User: What is the starting design, and how does it sit on its target?

Model: It is a 70-residue minibinder against a hydrogenase maturation protease from Actinomycetota, and it meets the target with two helices. Structures and binding effects here are all computed predictions, not measurements.

User: Here are the sequences.

Target: MDKNIVIIGYGNQLRGDDGVGLLVLDELSHTFAGRPDICLIRRQQLDIADTEEISECRAVIFVDAHISEERGDVEINKIDLVEGATFVVTHISLPEELMSATQAIYDSAPPAYVCAVRGYDFAFGTTVTENARKLVAQAARDIVELVENL

Starting binder: LEELIESLKKLLRVIIKAIERIIELRKSDENNDEKIIRLIKYLVEVFEETIETIEEAIKRIRENEREDNN

Co-folded model of the target and the binder:
């Protein structure tokens, strides 16, 4: 009977630190190895087909990169689902858009959170900077704490 | 290749659900079906893109088989 918790890490691995969310999922795969109720999904970009699984879970956590020097190095914020949200764009790029699509299609959406991890260099390439890599463990710990309070 | 086929099956289920939602909204006389119609158009676009990826994967498999037989 228990619904899963879904964690979606996404980013373009060819754009340096934009891959940091996927590194966080790599870390979480070890931490949650004994937890069949935790579903880890890796994407290069957000996938509208995931609306089905999101509609059935008890919470969804998105993990991606941010570039703002004014934000915290690791932030977790709850998504505010806006009733009567505007039209869906031709490509879903934001967690909020995916959650809006889920609500529209399924008339139901679970609580949703975004864990944003600061990146430092987004140039073409597969290398994640040492500064961004240091934040992976902190993000994983913060996500474990969130999961335990859900 | 099997992962791509499963993605198509998942997309199809979502499309069917969206169509069912339009029918439900029209029975309740609500004016919110335009958003879902746009979502269906987007779902169909993603479905077509997935088919294109499958075609490329099959092409690569056939090229590898030819090279192995040479």
């Amino acid at each position: 009977m228990d619904k899963n918790i879904v964690i979606i890490g996404y980013g373009n691995q060819l754009r340096g630190d934009d891959g940091v969310g996927l590194l966080v999922l790599d870390e979480l795969s070890h931490t949650f190895a004994g937890r069949p109720d935790i579903c880890l999904i890796r994407r290069q970009q957000l996938d509208i087909a995931d609306t089905e699984e999101i509609s059935e879970c008890r919470a969804v956590i998105f993990v991606d990169a941010h570039i703002s020097e004014e934000r915290g190095d690791v932030e977790i914020n709850k998504i505010d689902l806006v009733e009567g949200a505007t039209f869906v764009v031709t490509h879903i790029s934001l967690p909020e858009e995916l959650m809006s699509a889920t609500q529209a299609i399924y008339d139901s959406a679970p609580p949703a959170y975004v864990c944003a991890v600061r990146g430092y260099d987004f140039a073409f390439g597969t290398t994640v900077t040492e500064n961004a890599r240091k934040l992976v463990a902190q993000a994983a710990r913060d996500i474990v704490e969130l999961v335990e309070n859900l | 290749l099997e992962e791509l086929i499963e993605s198509l099956k998942k997309l199809l289920r979502v499309i069917i659900k969206a169509i069912e939602r339009i029918i439900e909204l029209r029975k309740s006389d609500e004016n919110n079906d335009e958003k879902i119609i746009r979502l269906i158009k987007y779902l169909v676009e993603v479905f077509e893109e997935t088919i294109e990826t499958i075609e490329e994967a099959i092409k690569r498999i056939r090229e590898n088989e030819r090279e192995d037989n040479n």

Which parts meet?

Model: The binder's first helix forms salt bridges with target Asp50, Glu52, Glu53 and Asp107, and rests on Ala49 and Ile105. Its second helix covers target Ile48, Thr90 to Ile92, Ala101, Ala104 and Ile105.

User: What does p.Lys10Ile/p.Tyr42Phe do to the binder?

Model: Lys10 pairs with target Asp50 and Glu53, touches Ala49 and lies near Arg43, while Tyr42 contacts target Ile48 and Thr90 to Ile92. The modelled interface deteriorates sharply, leaving no reliable pose. Losing the charge, the hydroxyl or both may be responsible.

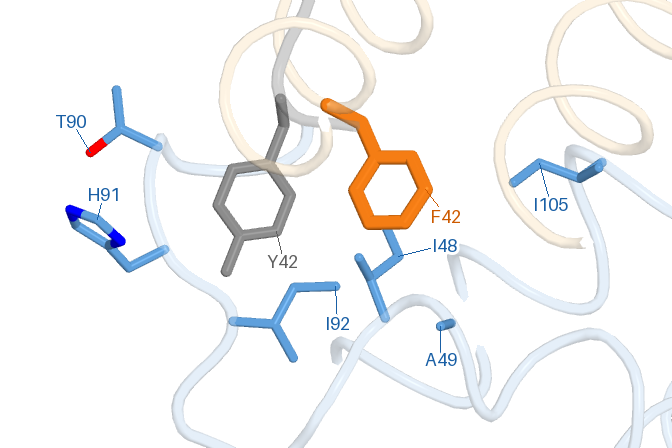
Binder p.Tyr42Phe overlaid on the earlier pose near target Ile48 and His91, with the old side chain gray, the new one orange and target residues blue. Dashes in these pictures mark polar contacts in a single prediction; the text follows the consensus of the predictions, so the two can differ.

User: And p.Arg13Lys/p.Tyr42Arg?

Model: Arg13 forms a salt bridge with target Glu52, and Tyr42 lies against target Ile48 and His91. The modelled interface deteriorates greatly. Lys13 only grazes Glu52, and Arg42 rests on target Ala101. Lysine's shorter reach and the missing ring are both plausible causes.

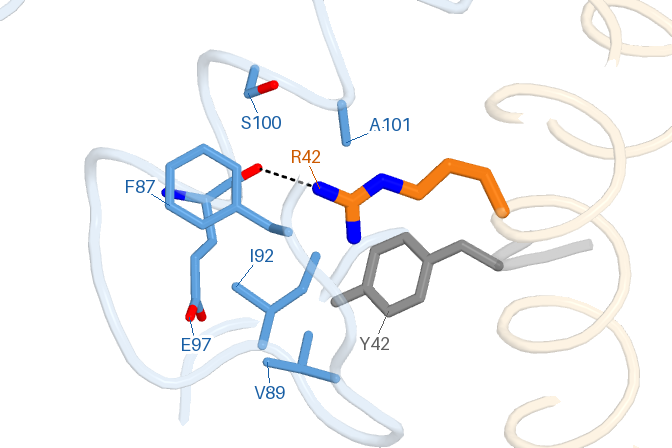
Binder p.Tyr42Arg near target Glu97 and Ala101, with the old binder overlaid on the new pose.

User: How about p.Arg13Ile/p.Leu39Phe?

Model: Arg13 pairs with target Glu52, and Leu39 sits on target Ala101 and Ile105. The modelled interface deteriorates severely, with no dependable placement. Isoleucine cannot form the salt bridge, and phenylalanine may be too bulky.

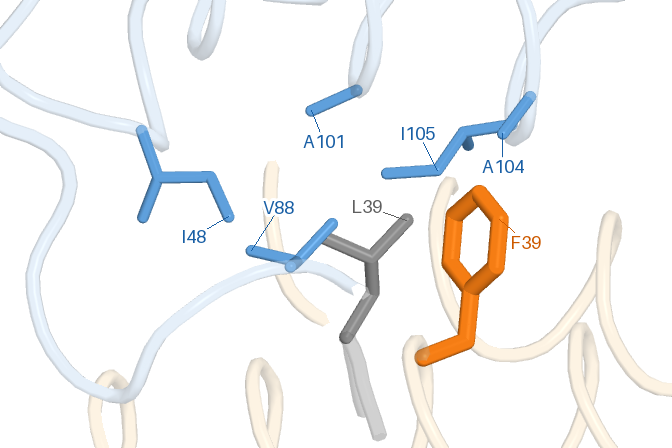
Binder p.Leu39Phe overlaid on the earlier pose near target Ala101 and Ile105.

User: What about p.Val14Asn/p.Arg21Lys?

Model: Val14 touches target Ala49, while Arg21 lies on target Ile105 and pairs with Asp107. There is a large deterioration in the modelled interface, and the pose is uncertain. Asparagine may be too polar here, or lysine a poor substitute for arginine.

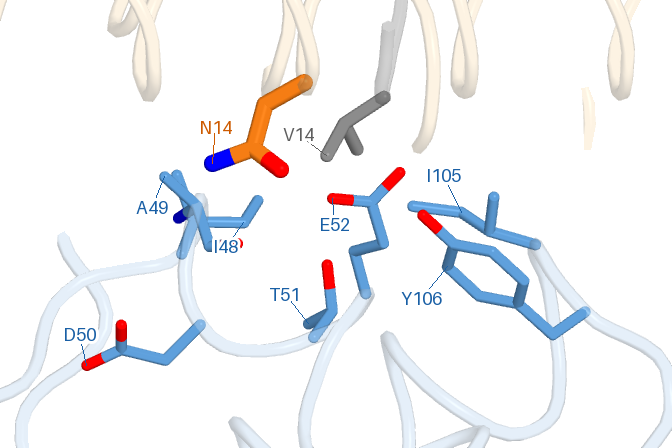
Binder p.Val14Asn overlaid on the earlier pose near target Ala49 and Ile105.

User: And p.Val14Ala/p.Lys35Leu?

Model: Val14 meets target Ala49, and Lys35 hydrogen-bonds to target Ser100 and touches Ala104. The modelled interface deteriorates steeply, and no trustworthy pose emerges. Alanine may leave a gap, while leucine cannot make that hydrogen bond.

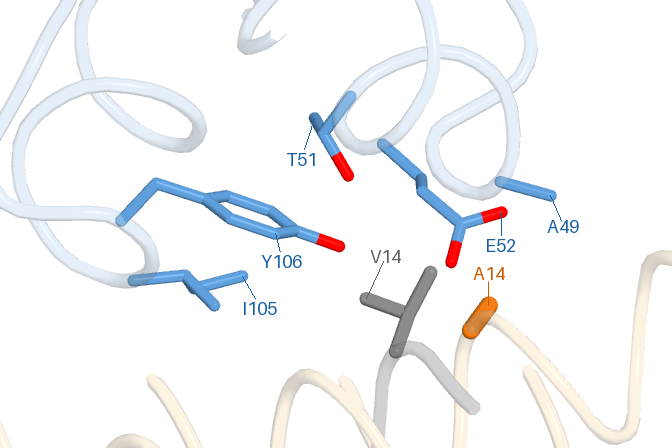
Binder p.Val14Ala overlaid on the earlier pose near target Ala49 and Ile105.

User: What happens with p.Arg21Leu/p.Ile36Glu?

Model: Arg21 contacts target Ile105 and Asp107, and Ile36 rests on target Ala104. The modelled interface deteriorates heavily, without a settled pose. Removing a salt bridge and putting a charge beside a methyl group could each be costly.

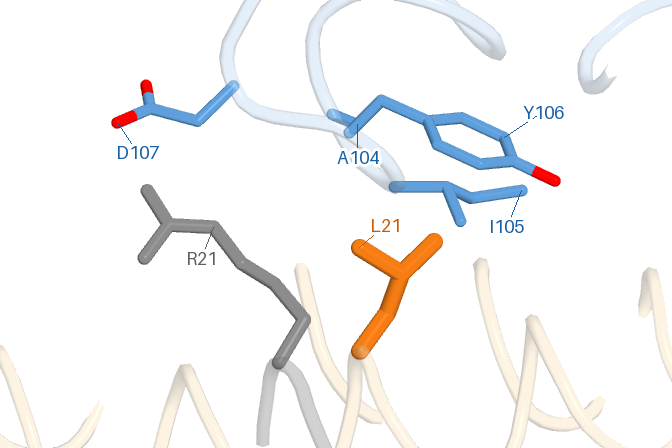
Binder p.Arg21Leu overlaid on the earlier pose near target Ile105 and Asp107.

User: How does p.Lys17Phe/p.Ala18Phe fare?

Model: Both old residues touch target Ile105, and Lys17 also touches Tyr106. The modelled interface deteriorates. The binder adopts a different pose, with Phe17 on target Ala49 and Phe18 on target Ile48, Val89 and Ile105. The two rings probably do not fit the original arrangement.

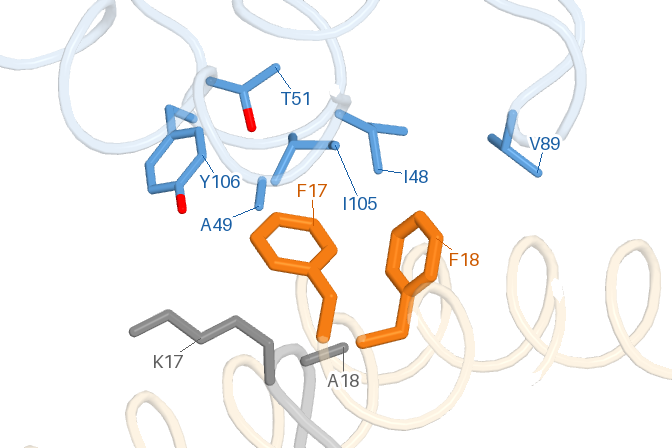
Binder p.Lys17Phe/p.Ala18Phe near target Ile48, Ala49 and Ile105, with the old binder overlaid on the new pose.

User: And p.Arg21Tyr/p.Ile36Leu?

Model: Arg21 pairs with target Asp107, and Ile36 touches target Ala104. The modelled interface deteriorates greatly, and the binder cannot be placed reliably. All three replacements of Arg21 fare badly, suggesting that arginine itself matters, though each comes with a second change.

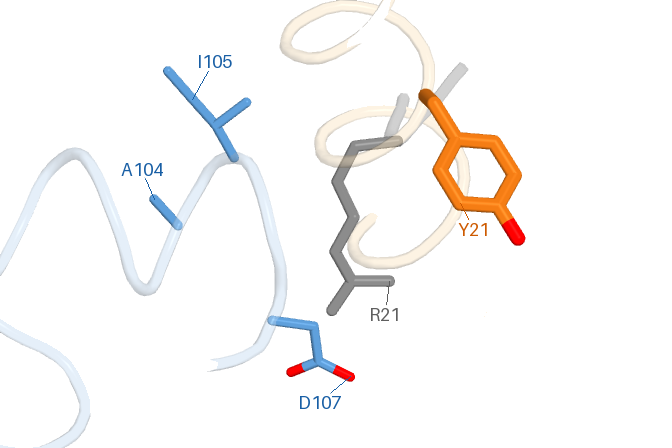
Binder p.Arg21Tyr overlaid on the earlier pose near target Ile105 and Asp107.

User: What of p.Val14Ser/p.Lys35Arg?

Model: Val14 contacts target Ala49, and Lys35 contacts target Ser100 and Ala104. The modelled interface deteriorates sharply, with the pose unresolved. Serine may offer too little nonpolar surface, or arginine may not fit where lysine does.

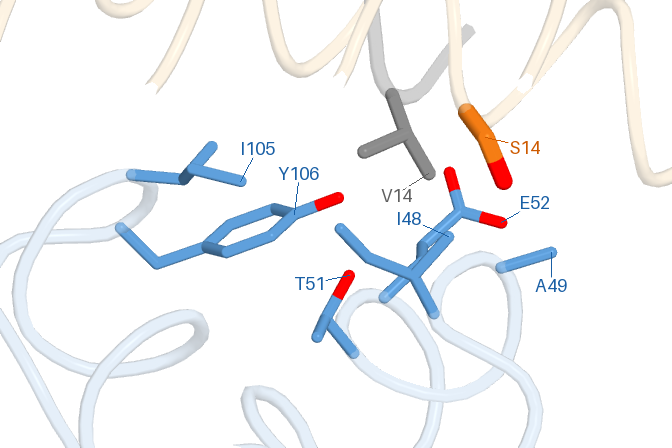
Binder p.Val14Ser overlaid on the earlier pose near target Ala49 and Ile105.

User: What does p.Ser7Lys/p.Arg38Gln do?

Model: Neither Ser7 nor Arg38 touches the target consistently. The modelled interface improves, and this design becomes the running best. Lys7 forms a salt bridge with target Asp47, while Gln38 brushes target Thr86, Phe87 and Ala104. The new charge pair is a likely contributor, but the two effects cannot be separated.

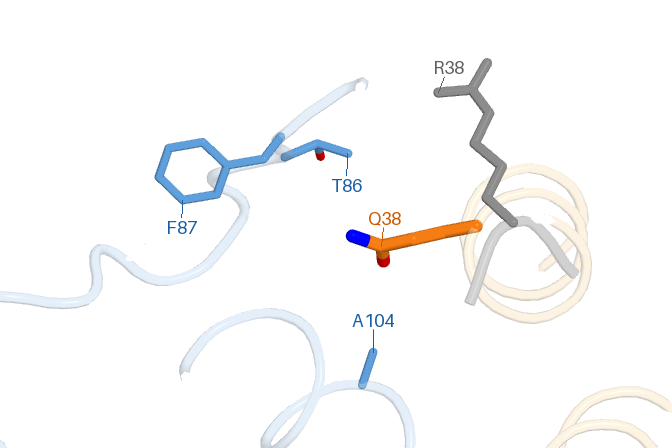
Binder p.Arg38Gln near target Thr86, Phe87 and Ala104, with the old binder overlaid on the new pose.

User: On that background, what about p.Val14Phe/p.Lys17Tyr?

Model: Val14 now lightly touches several target residues, including Ala49 and Ile105, and Lys17 lies on target Ile105 and Tyr106. The modelled interface deteriorates greatly. Phe14 presses on target Ile48, Thr51 and Ile105, and Tyr17 keeps lysine's partners, but binder Lys10 loses target Ala49 and Asp50. The added bulk may displace the helix.

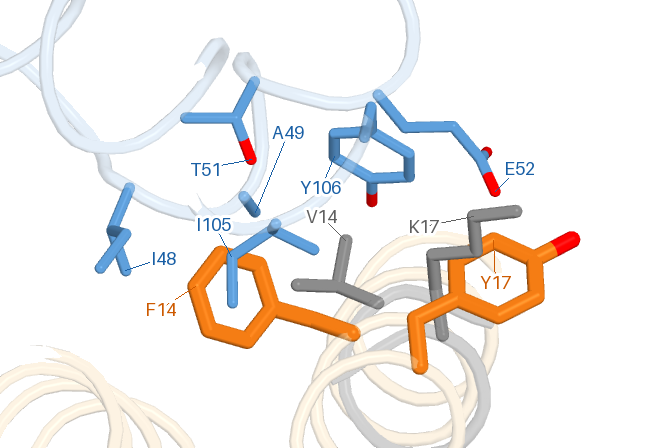
Binder p.Val14Phe/p.Lys17Tyr near target Ile48, Ile105 and Tyr106.

User: And p.Glu45Asn/p.Glu48Val?

Model: Glu45 contacts target Ile48, His91 and Ile92, hydrogen-bonding to the Ile92 backbone, while binder Glu48 grazes His91. The modelled interface is about unchanged, so the running best stays. Asn45 keeps target Ile48 and bonds to the Thr90 backbone, which Val48's light touch on Thr90 accompanies. Binder Lys10 loses target Ala49 and Asp50. One backbone bond may stand in for the other.

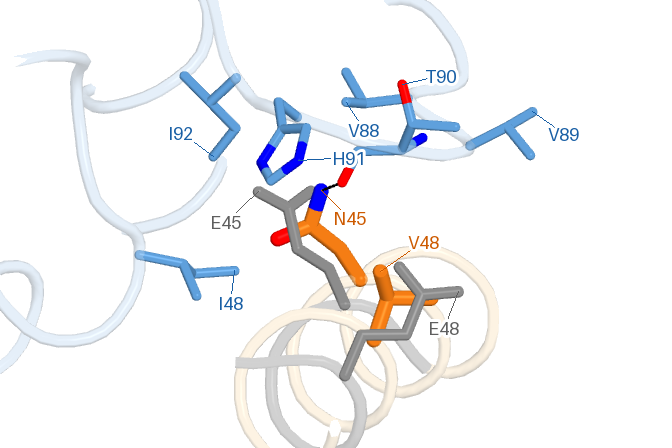
Binder p.Glu45Asn/p.Glu48Val near target Ile48, Thr90 and Ile92.

User: How about p.Glu48Gln/p.Glu49Asp?

Model: Binder Glu48 skims target His91, and binder Glu49 lies against the similarly charged target Asp47. The modelled interface holds steady, and neither replacement is kept. Gln48 makes no lasting contact, and Asp49 remains near Asp47, so any repulsion probably persists.

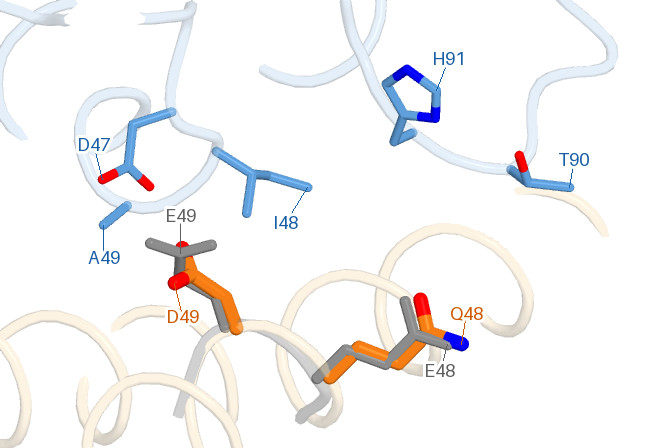
Binder p.Glu48Gln/p.Glu49Asp near target Asp47 and His91.

User: What happens with p.Glu34Asp/p.Glu45Val?

Model: Glu34 has no regular target contact, and Glu45 meets target Ile48, His91 and Ile92. The modelled interface improves, making this the running best. Asp34 also lacks contacts, and Val45 rests on target Ile48. Binder Gln38 gains a hydrogen bond to the target Phe87 backbone, Tyr42 trades target Ile48 for Ser100, and Lys10 releases target Ala49 and Asp50. Valine plausibly suits the nonpolar Ile48 better than a charge does, though Asp34 may contribute.

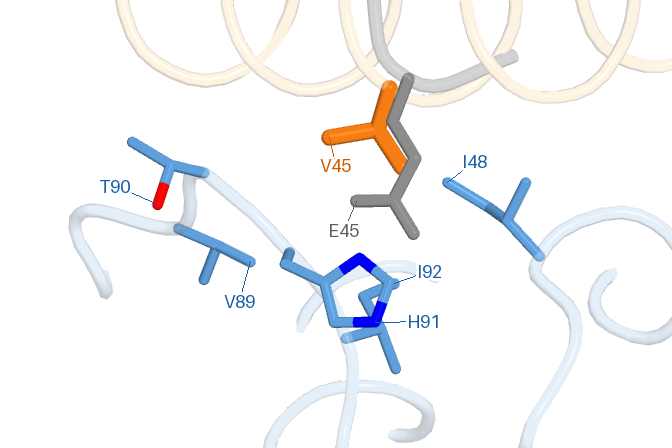
Binder p.Glu45Val near target Ile48, His91 and Ile92.

User: From there, what does p.Lys10Arg/p.Lys41Phe do?

Model: Lys10 sits near the positive target Arg43, and Lys41 grazes target Val88. The modelled interface stays about level, and the running best stands. Arg10 remains near Arg43, and Phe41 packs against target Phe87 and Val88. Binder Tyr42 regains target Ile48, but Gln38 loses its backbone bond, so gains and losses may cancel.

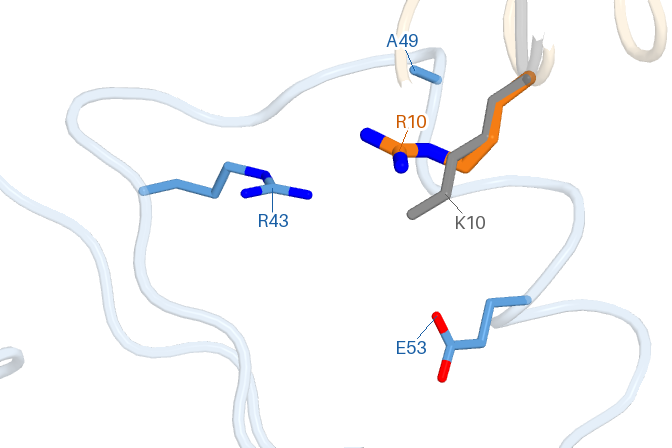
Binder p.Lys10Arg near target Arg43, Ala49 and Glu53.

User: And p.Lys41Phe/p.Glu49Ser?

Model: Lys41 brushes target Val88, and binder Glu49 is near target Asp47. The modelled interface shows no real change, so neither is kept. Phe41 lightly touches target Val88 and Val89, and Ser49 skims target Asp47 and Ile48. Binder Tyr42 again gains target Ile48 while Gln38 loses its bond. Removing the like charge brings no evident net benefit.

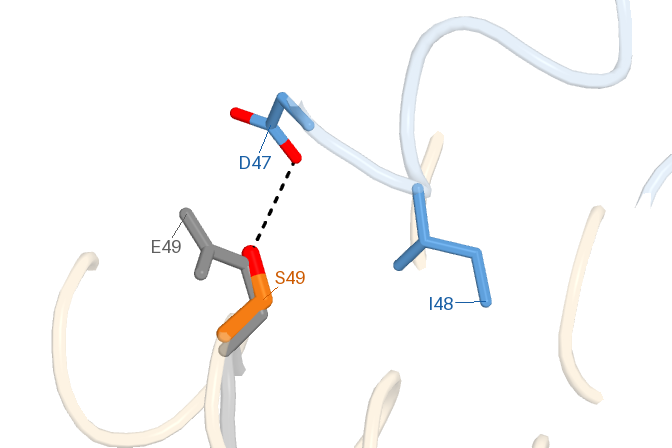
Binder p.Glu49Ser near target Asp47 and Ile48.

User: What about p.Lys17Pro/p.Leu39Ala?

Model: Lys17 lies on target Ile105 and Tyr106, and Leu39 on target Ala104 and Ile105. The modelled interface deteriorates. Pro17 keeps only Tyr106, and Ala39 just reaches Ala104. Binder Gln38 and Tyr42 lose their hydrogen bonds to the target backbone, although Lys10 and Val14 gain contacts. Proline may distort the helix, and both replacements uncover Ile105.

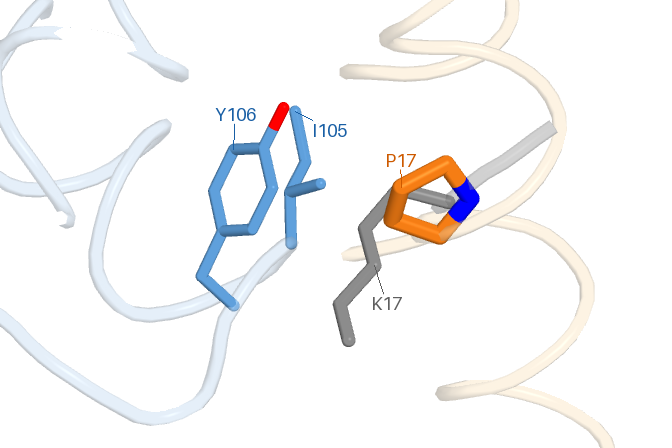
Binder p.Lys17Pro near target Ile105 and Tyr106.

User: And p.Tyr42Asn/p.Glu49Asp?

Model: Tyr42 contacts target Val89, Ser100, Ala101 and Ala104, hydrogen-bonding to the Ala101 backbone, and binder Glu49 neighbours target Asp47. The modelled interface deteriorates. Asn42 touches only target Ala101 and Ile105, Asp49 stays near Asp47, and binder Gln38 loses its bond. Since p.Glu49Asp appears in an earlier neutral design, losing tyrosine is the likelier cause.

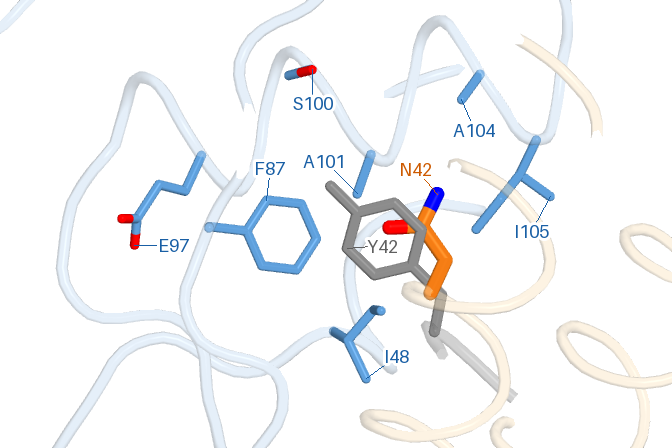
Binder p.Tyr42Asn near target Ser100, Ala101 and Ile105.

User: Which design is best overall?

Model: The one carrying p.Ser7Lys/p.Glu34Asp/p.Arg38Gln/p.Glu45Val. Its modelled interface improves on the start and is predicted with confidence.

Final binder: LEELIEKLKKLLRVIIKAIERIIELRKSDENNDDKIIQLIKYLVVVFEETIETIEEAIKRIRENEREDNN

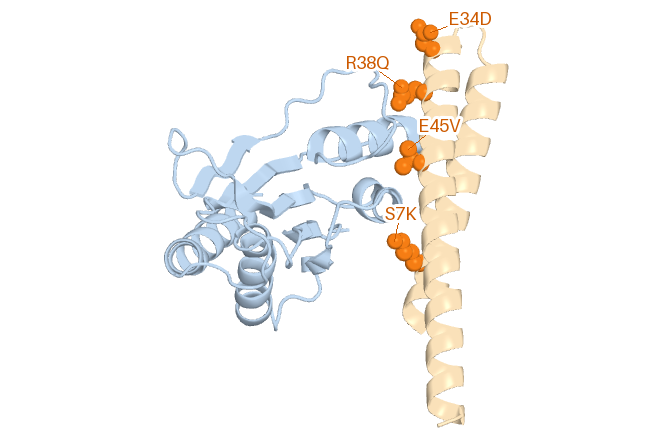
The final complex, with the target pale blue, the binder pale orange and side chains that differ from the start as orange spheres.

User: What does this target want from a binder?

Model: The predictions favor positive side chains facing its acidic residues: binder Lys7 at target Asp47, Arg13 at Glu52 and Arg21 at Asp107. Even lysine fares poorly in place of those arginines.

They also favor closely fitted nonpolar contacts. Binder Leu11 meets target Ala49, and binder Val45 and Val46 meet target Ile48. Binder Ala18, Leu39 and the stem of Lys17 cover target Ile105. On the second helix, Tyr42 supplies a ring and a hydrogen bond at target Ala101, and Gln38 reaches the target Phe87 backbone. Binder positions 41, 48 and 49 appear more tolerant.

The predictions argue against aromatic bulk at binder positions 14, 17, 18 and 39, smaller or polar residues in place of Val14, proline within the first helix, and replacing Tyr42. Because every design changes two residues together, these single-position preferences remain inferences.